# Reshaping a nanobody's loops against Cas6/Cmx6

The target was the type I-MYXAN CRISPR-associated protein Cas6/Cmx6 from an unclassified Nostoc, possibly just one domain of it.

Target sequence: MDLIFNLIGETVPLDHGHELFSAIAHFEPELHKLNTVGIHTIVGIPKEGVIQLTKNSRLRIRLPVDQVRLVYPLAGKSLKIGKHTIRLGIPEIYLLEPAERLRSRIVIIQGYQEPGC

Starting nanobody (VHH): QVQLQESGGGLVQPGGSLRLSCAASGLTDSNYFMGWFRQAPGKEREFVAMIIVPAGFTDYADSVKGRFTISRDNGKNTVYLQMDSLKPEDTAVYYCAAIPGRRLRSFSYDSFNSWGQGTQVTVSS

The two are predicted to dock like this:
Amino acid sequence: MDLIFNLIGETVPLDHGHELFSAIAHFEPELHKLNTVGIHTIVGIPKEGVIQLTKNSRLRIRLPVDQVRLVYPLAGKSLKIGKHTIRLGIPEIYLLEPAERLRSRIVIIQGYQEPGC
Amino acid sequence: QVQLQESGGGLVQPGGSLRLSCAASGLTDSNYFMGWFRQAPGKEREFVAMIIVPAGFTDYADSVKGRFTISRDNGKNTVYLQMDSLKPEDTAVYYCAAIPGRRLRSFSYDSFNSWGQGTQVTVSS
Repeated sequence: MDLIFNLIGETVPLDHGHELFSAIAHFEPELHKLNTVGIHTIVGIPKEGVIQLTKNSRLRIRLPVDQVRLVYPLAGKSLKIGKHTIRLGIPEIYLLEPAERLRSRIVIIQGYQEPGC
Repeated sequence: QVQLQESGGGLVQPGGSLRLSCAASGLTDSNYFMGWFRQAPGKEREFVAMIIVPAGFTDYADSVKGRFTISRDNGKNTVYLQMDSLKPEDTAVYYCAAIPGRRLRSFSYDSFNSWGQGTQVTVSS
């Protein structure tokens, strides 16, 4: 399943994957022991070493349904990602069909590598 | 056109047990949300329990935790509410509800948009 959080903030670092995971794991240290949780990097407008957040920027976390209690409490938390701070909104819960999800993964991977979509 | 049908309501003494059933039809997604709500006379409808089908994640109102259990039938679109250690304050009309799609905006429960007609539960000595 996916938890999809709205973001409140202006920027994150251009390369923020490791620091994003570390910021989330600060609130739930058990994430260091799990290999079942996928944290997608944040998409936005790349400018001068940062990514500018847009109204369409989201934090997407993919996890098994039985692990939602570990991640749902991130709602309303602020994440420090390097020198940048963002606040998480209330997440939407999205249940994925396997075939639809496989096609969506291919599209997301391409969109992730091509910022500014 | 999602249709929900509750059964299993009745009169029970304090400390007793009941099992409610909700049969669903017209659910087209393989994954969906189902839940139970209740409304006592003169009060607003309140959340009781929910389950993600088929994955089995559950959530409960604080007032029923440890006494009520939501479950599902494997291979059927039927959910159950096992109600144990019943109290007079559990007296209400119990409604089955669903989100027929695969998206819940929050656990605030405003997203439930398909409802049964309700079944009466009365806990009285």

Residues are numbered sequentially along each chain, without an antibody numbering scheme. The site centred on the target's strand residues Glu92, Ile93 and Tyr94 and the following loop, which carried Leu95 and Glu97. The nanobody's CDR3 loop ran along this stretch, backbone to backbone, and also reached target Tyr72. CDR1 and CDR2 gathered around target Leu95, with CDR2 extending to Val65 and Val68.

Every outcome here rests on scoring the interface of a predicted structure, so nothing was measured. Each step was compared with the baseline, the best design up to that point.

## 1. R102Y

R102Y, in CDR3, came out behind in the prediction. Binder Arg102 had hydrogen-bonded to target Tyr94 and the Leu95 backbone, rested against Leu95 and Glu97, and formed a salt bridge with Glu100. With tyrosine there, the nanobody could not be placed reliably. A neutral ring was probably a poor replacement for a flexible, positive side chain beside these acidic residues.

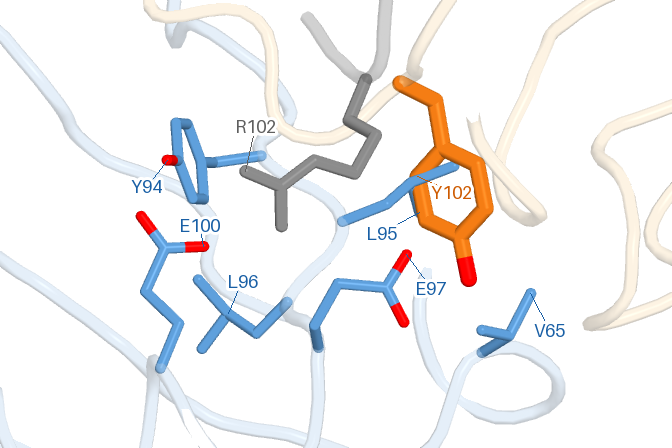
R102Y overlaid on the earlier pose, with the old side chain gray, the new one orange, and target residues including Tyr94, Leu95, Glu97 and Glu100 blue. Here and below, any dashes link polar atoms that lie close in one sampled model; a bond that most other predictions lack is treated as absent in the text.

## 2. N31I

The CDR1 substitution N31I was inferior by the score. Binder Asn31 had lain against target Leu95, which looks like a natural partner for isoleucine, yet the modelled complex became uncertain. The contacts did not explain why.

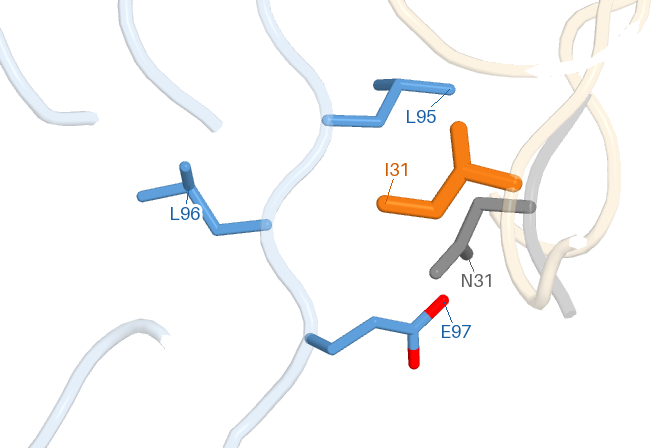
N31I superimposed on the earlier pose, beside target Leu95, Leu96 and Glu97.

## 3. A55F

With A55F in CDR2, the design fell behind in the prediction. The methyl group of binder Ala55 had sat against target Val65, whereas the phenylalanine variant had no dependable placement. Both side chains are hydrophobic, so the ring's bulk was the likelier problem.

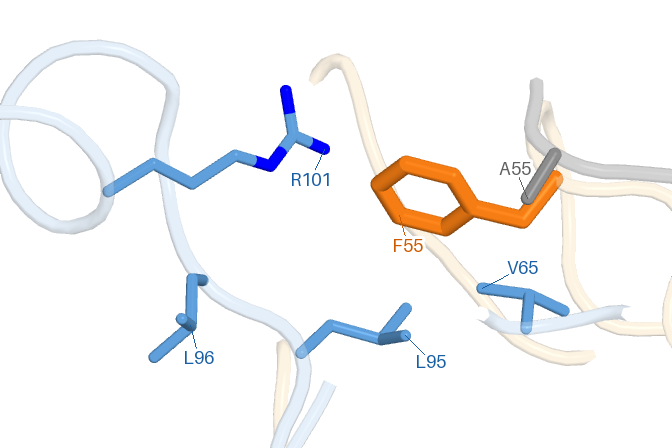
A55F with target Val65, Leu95, Leu96 and Arg101.

## 4. N31D

N31D also proved inferior by the score. Aspartate kept roughly the shape of the asparagine that had met target Leu95, but no convincing complex emerged. A negative charge may have been unwelcome beside that leucine and the nearby target Glu97.

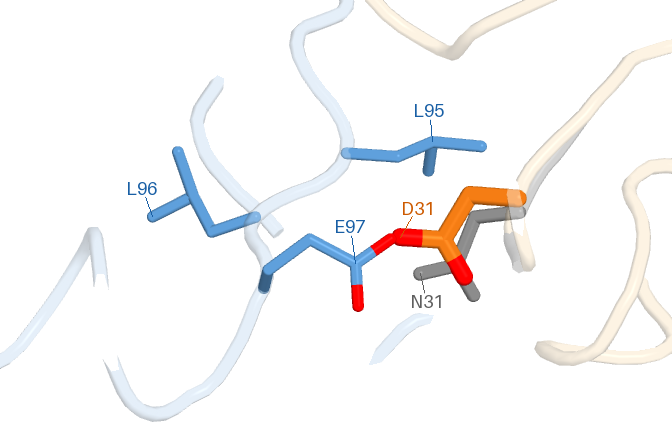
N31D laid over the earlier pose, near target Leu95, Leu96 and Glu97.

## 5. F33I

The prediction put F33I, in CDR1, behind the baseline. Binder Phe33 had spanned target Ile93 and Leu95, and without it the docking was unclear. Isoleucine is hydrophobic too, but its shorter, branched shape may not have covered the same surface.

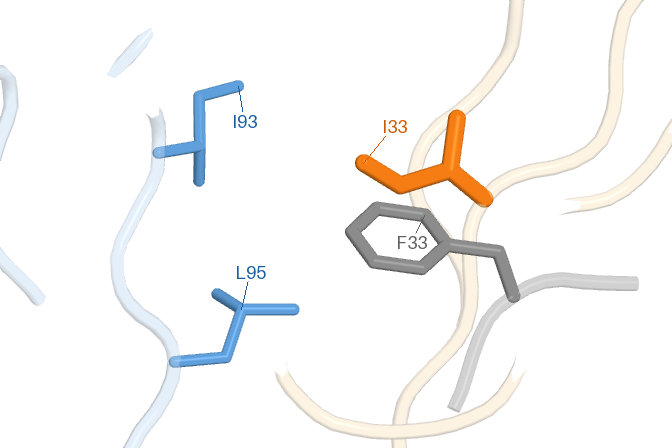
F33I beside target Ile93 and Leu95.

## 6. R102S

By the score, R102S was inferior to the starting design. The variant had no trustworthy arrangement on the target. Serine can form hydrogen bonds, but it lacks the reach and charge that had linked binder Arg102 to target Glu100. Losses with both a large and a small neutral residue suggested that arginine's particular chemistry mattered.

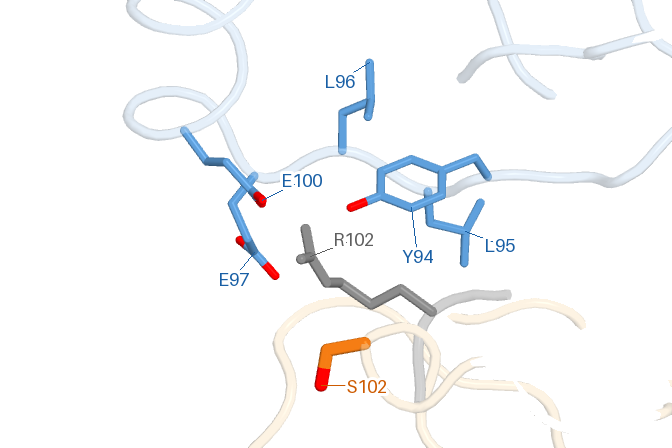
R102S overlaid on the earlier pose, with target Tyr94, Leu95, Glu97 and Glu100.

## 7. F107R

F107R, in CDR3, came out ahead in the prediction and became the baseline. Binder Phe107 had pressed against target Tyr72 and Ile93, while Arg107 only grazed target Ile90.

Trading hydrophobic contact for so light a touch did not obviously account for the gain. Perhaps the flexible arginine let the loop settle differently, but it made no salt bridge that could take the credit.

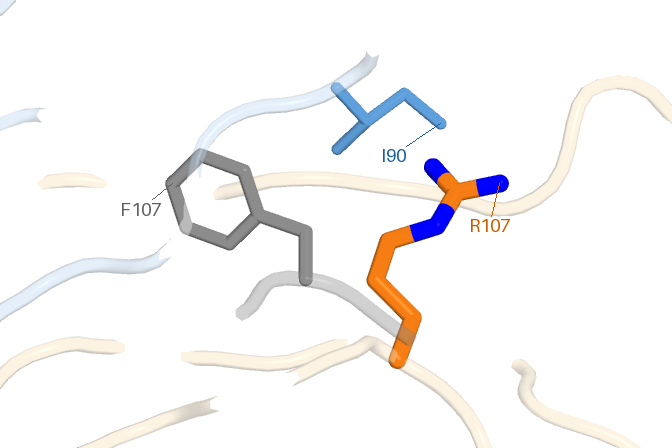
F107R near target Ile90, with the old binder superimposed on the new pose.

## 8. F33W

Added to the F107R baseline, F33W was inferior by the score. Binder Phe33's contact with target Ile93 and Leu95 gave way to a poorly defined complex. Tryptophan preserved the aromatic character, but its double ring may have been too large for the space.

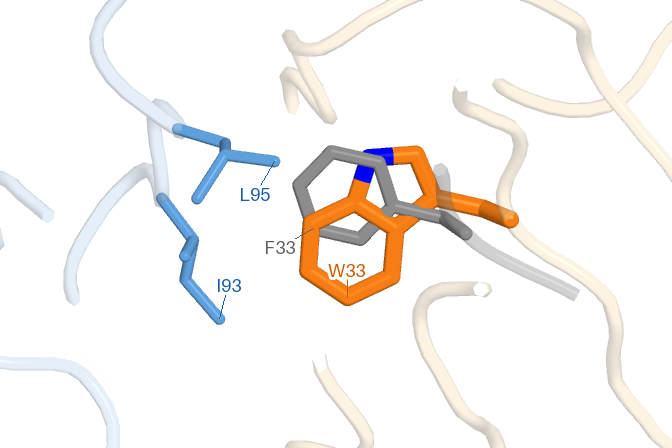
F33W with target Ile93 and Leu95.

## 9. F33Y

F33Y likewise came out behind in the prediction. It added only a hydroxyl to the ring facing target Ile93 and Leu95, yet left the nanobody's position in doubt. Burying a polar group without a partner is costly. Together with the isoleucine and tryptophan results, this pointed to a preference for a nonpolar ring of phenylalanine's size.

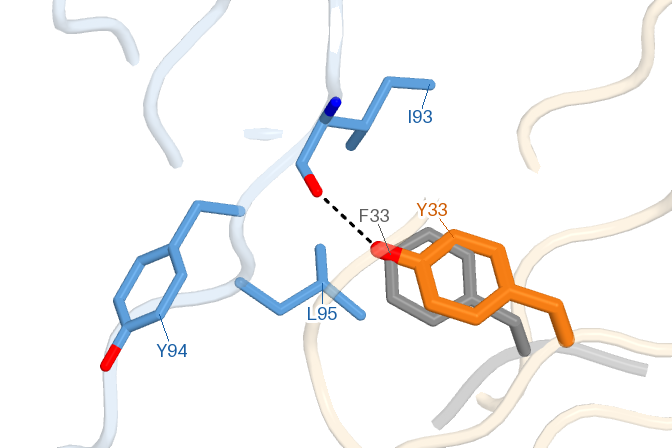
F33Y alongside target Ile93, Tyr94 and Leu95.

## 10. N31I on the F107R baseline

This time N31I was far superior by the score, and the baseline became N31I+F107R. Unlike Asn31, which had touched target Leu95, Ile31 made no consistent contact with the target. The gains appeared elsewhere: binder Tyr32 and Pro54 settled against Leu95, and the backbone of binder Gly56 hydrogen-bonded to target Arg69.

Isoleucine therefore seemed to act indirectly, perhaps by changing how CDR1 and CDR2 sat. The same substitution had lost in step 2, and the only sequence difference was F107R. A result in one background need not hold in another.

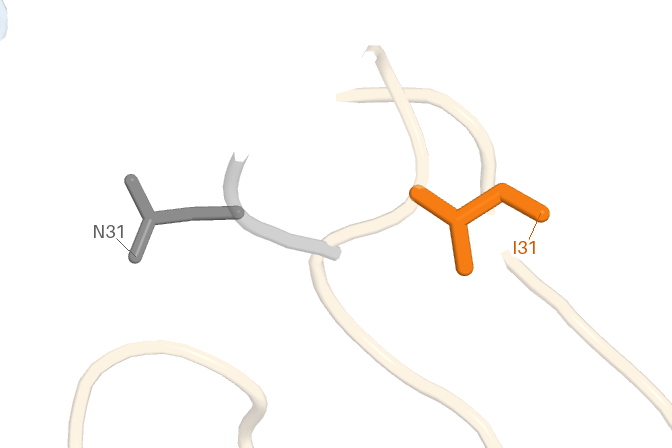
N31I with the old binder laid over the new pose and no target residue near enough to draw.

## 11. S108I

S108I, in CDR3, landed far behind in the prediction. Binder Ser108 had no persistent target contact, yet isoleucine left the complex unresolved. Lost contacts could not explain this, though a bulky, branched residue may have disturbed the loop's shape.

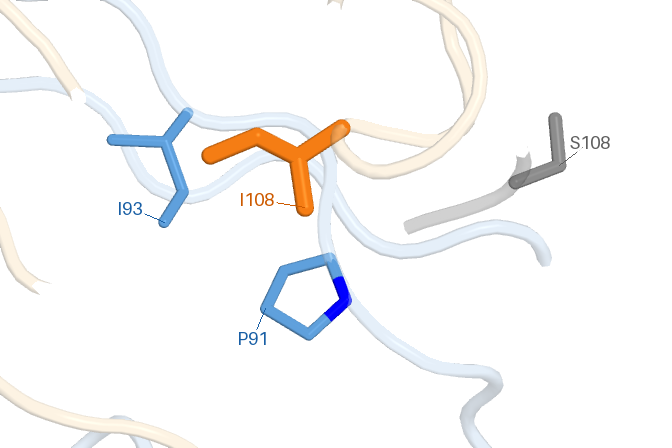
S108I superimposed on the earlier pose, with target Pro91 and Ile93.

## 12. S106A

The score rated S106A, also in CDR3, inferior to the baseline. Binder Ser106 had not steadily engaged the target, whereas Ala106 met target Tyr72 and formed a backbone-to-backbone hydrogen bond with Pro91. However, binder Leu104 lost its packing against target Ile93, and binder Arg107 came away from target Ile90. The new interactions apparently did not repay those losses.

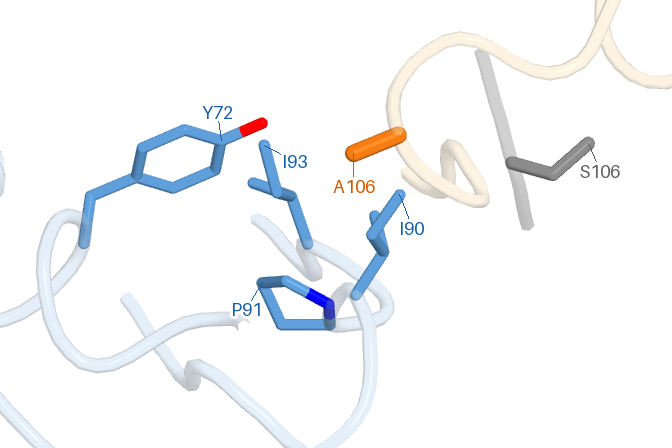
S106A among target Tyr72, Ile90, Pro91 and Ile93, with the old binder overlaid on the new pose.

## 13. R107T

R107T was far inferior by the score. In this baseline, binder Arg107 lay against target Ile90, and with threonine no credible docking remained. Arginine's long hydrocarbon stem can touch a hydrophobic residue while its charged tip stays in water. Threonine was probably too short to do the same.

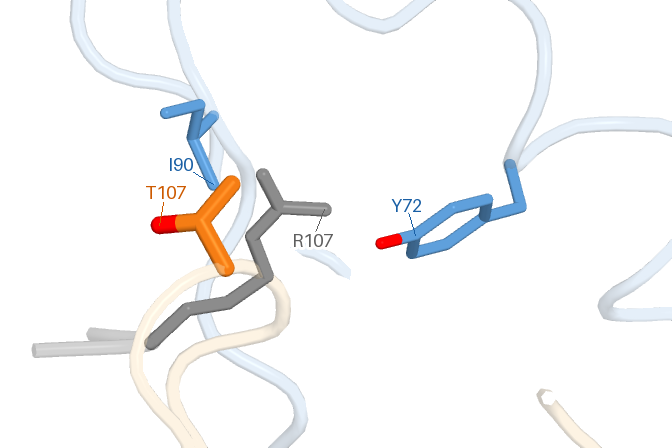
R107T with target Tyr72 and Ile90.

## 14. D59G

In CDR2, D59G came out far behind in the prediction. Binder Asp59 had by now been leaning on target Tyr72 and hydrogen-bonding to it, and the glycine variant could not be positioned with any certainty. Removing the side chain took away that bonding partner and may also have loosened the backbone.

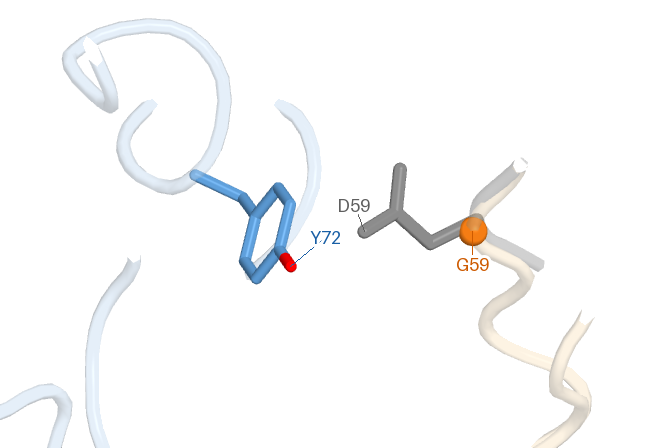
D59G laid over the earlier pose, beside target Tyr72.

## 15. P54I

P54I, in CDR2, was superior by the score and joined N31I+F107R in the baseline. Binder Pro54 and its replacement both contacted target Leu95, so no new partner explained the gain. Isoleucine may have fitted the leucine more closely, or removing proline may have relaxed the loop.

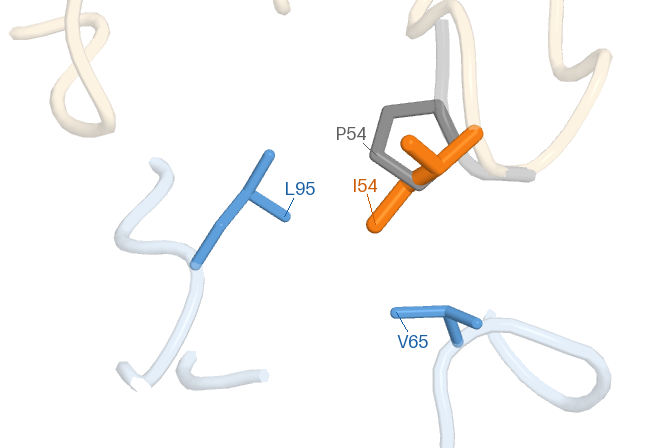
P54I near target Val65 and Leu95.

## 16. I52T

I52T, also in CDR2, left the design far behind in the prediction. Binder Ile52 had nestled against target Ile93 and Leu95, while Thr52 kept no regular target contact. Binder Ile54 lost Leu95 as well, and a new contact between binder Arg105 and target Glu92 did not compensate. A smaller, polar residue seemingly unsettled the surrounding hydrophobic cluster.

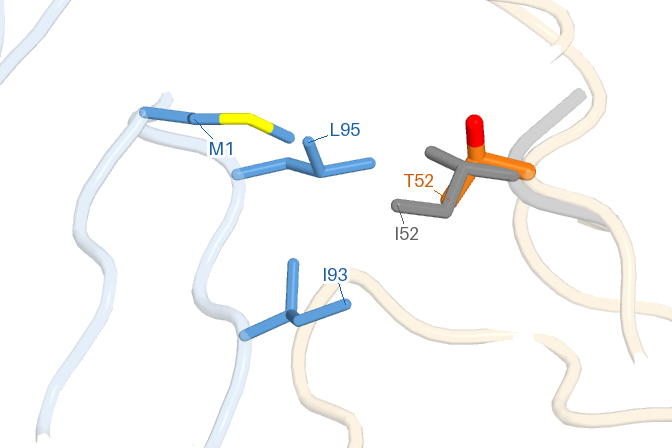
I52T with target Met1, Ile93 and Leu95.

## The resulting design

The best design was N31I+P54I+F107R, from step 15. It came out far ahead of the starting nanobody, with a confidently predicted interface.

Final sequence: QVQLQESGGGLVQPGGSLRLSCAASGLTDSIYFMGWFRQAPGKEREFVAMIIVIAGFTDYADSVKGRFTISRDNGKNTVYLQMDSLKPEDTAVYYCAAIPGRRLRSRSYDSFNSWGQGTQVTVSS

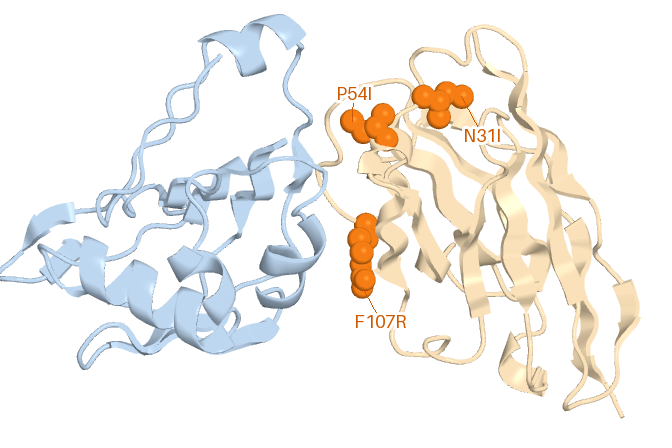
The whole final complex, with the target pale blue, the binder pale orange, and the side chains changed by N31I+P54I+F107R as orange spheres.

## What this target wants from a binder

The predictions favored a fitted hydrophobic cover over target Ile93 and Leu95. Binder Phe33 and Ile52 spanned both, while Tyr32 and Ile54 closed around Leu95. Nearby, the small binder Ala55 met target Val65, and binder Phe57 lay along target Val68, Arg69 and Tyr72. Hydrogen bonds joined the binder's Gly56 backbone to Arg69 and its Asp59 to Tyr72.

In CDR3, they favored backbone pairing supported by positive charge. Binder Leu104 and Arg102 paired with target Ile93 and Leu95, respectively. In the final model, Arg102 formed a salt bridge with target Glu97, despite the like charge of target Arg101 nearby, and binder Arg103 and Arg105 bridged to target Glu92. A long arginine was preferred at binder position 107, by target Ile90, and isoleucine at 31 helped only once that arginine was present.

On the binder, the predictions argued against reshaping Phe33, adding bulk at 55 or 108, placing an acid at 31, making 52 polar, stripping Asp59 or the Ser106 hydroxyl, and replacing Arg102 or Arg107 with neutral residues. They favored judging each substitution by the whole interface, since even residues that did not touch the target could change the outcome greatly.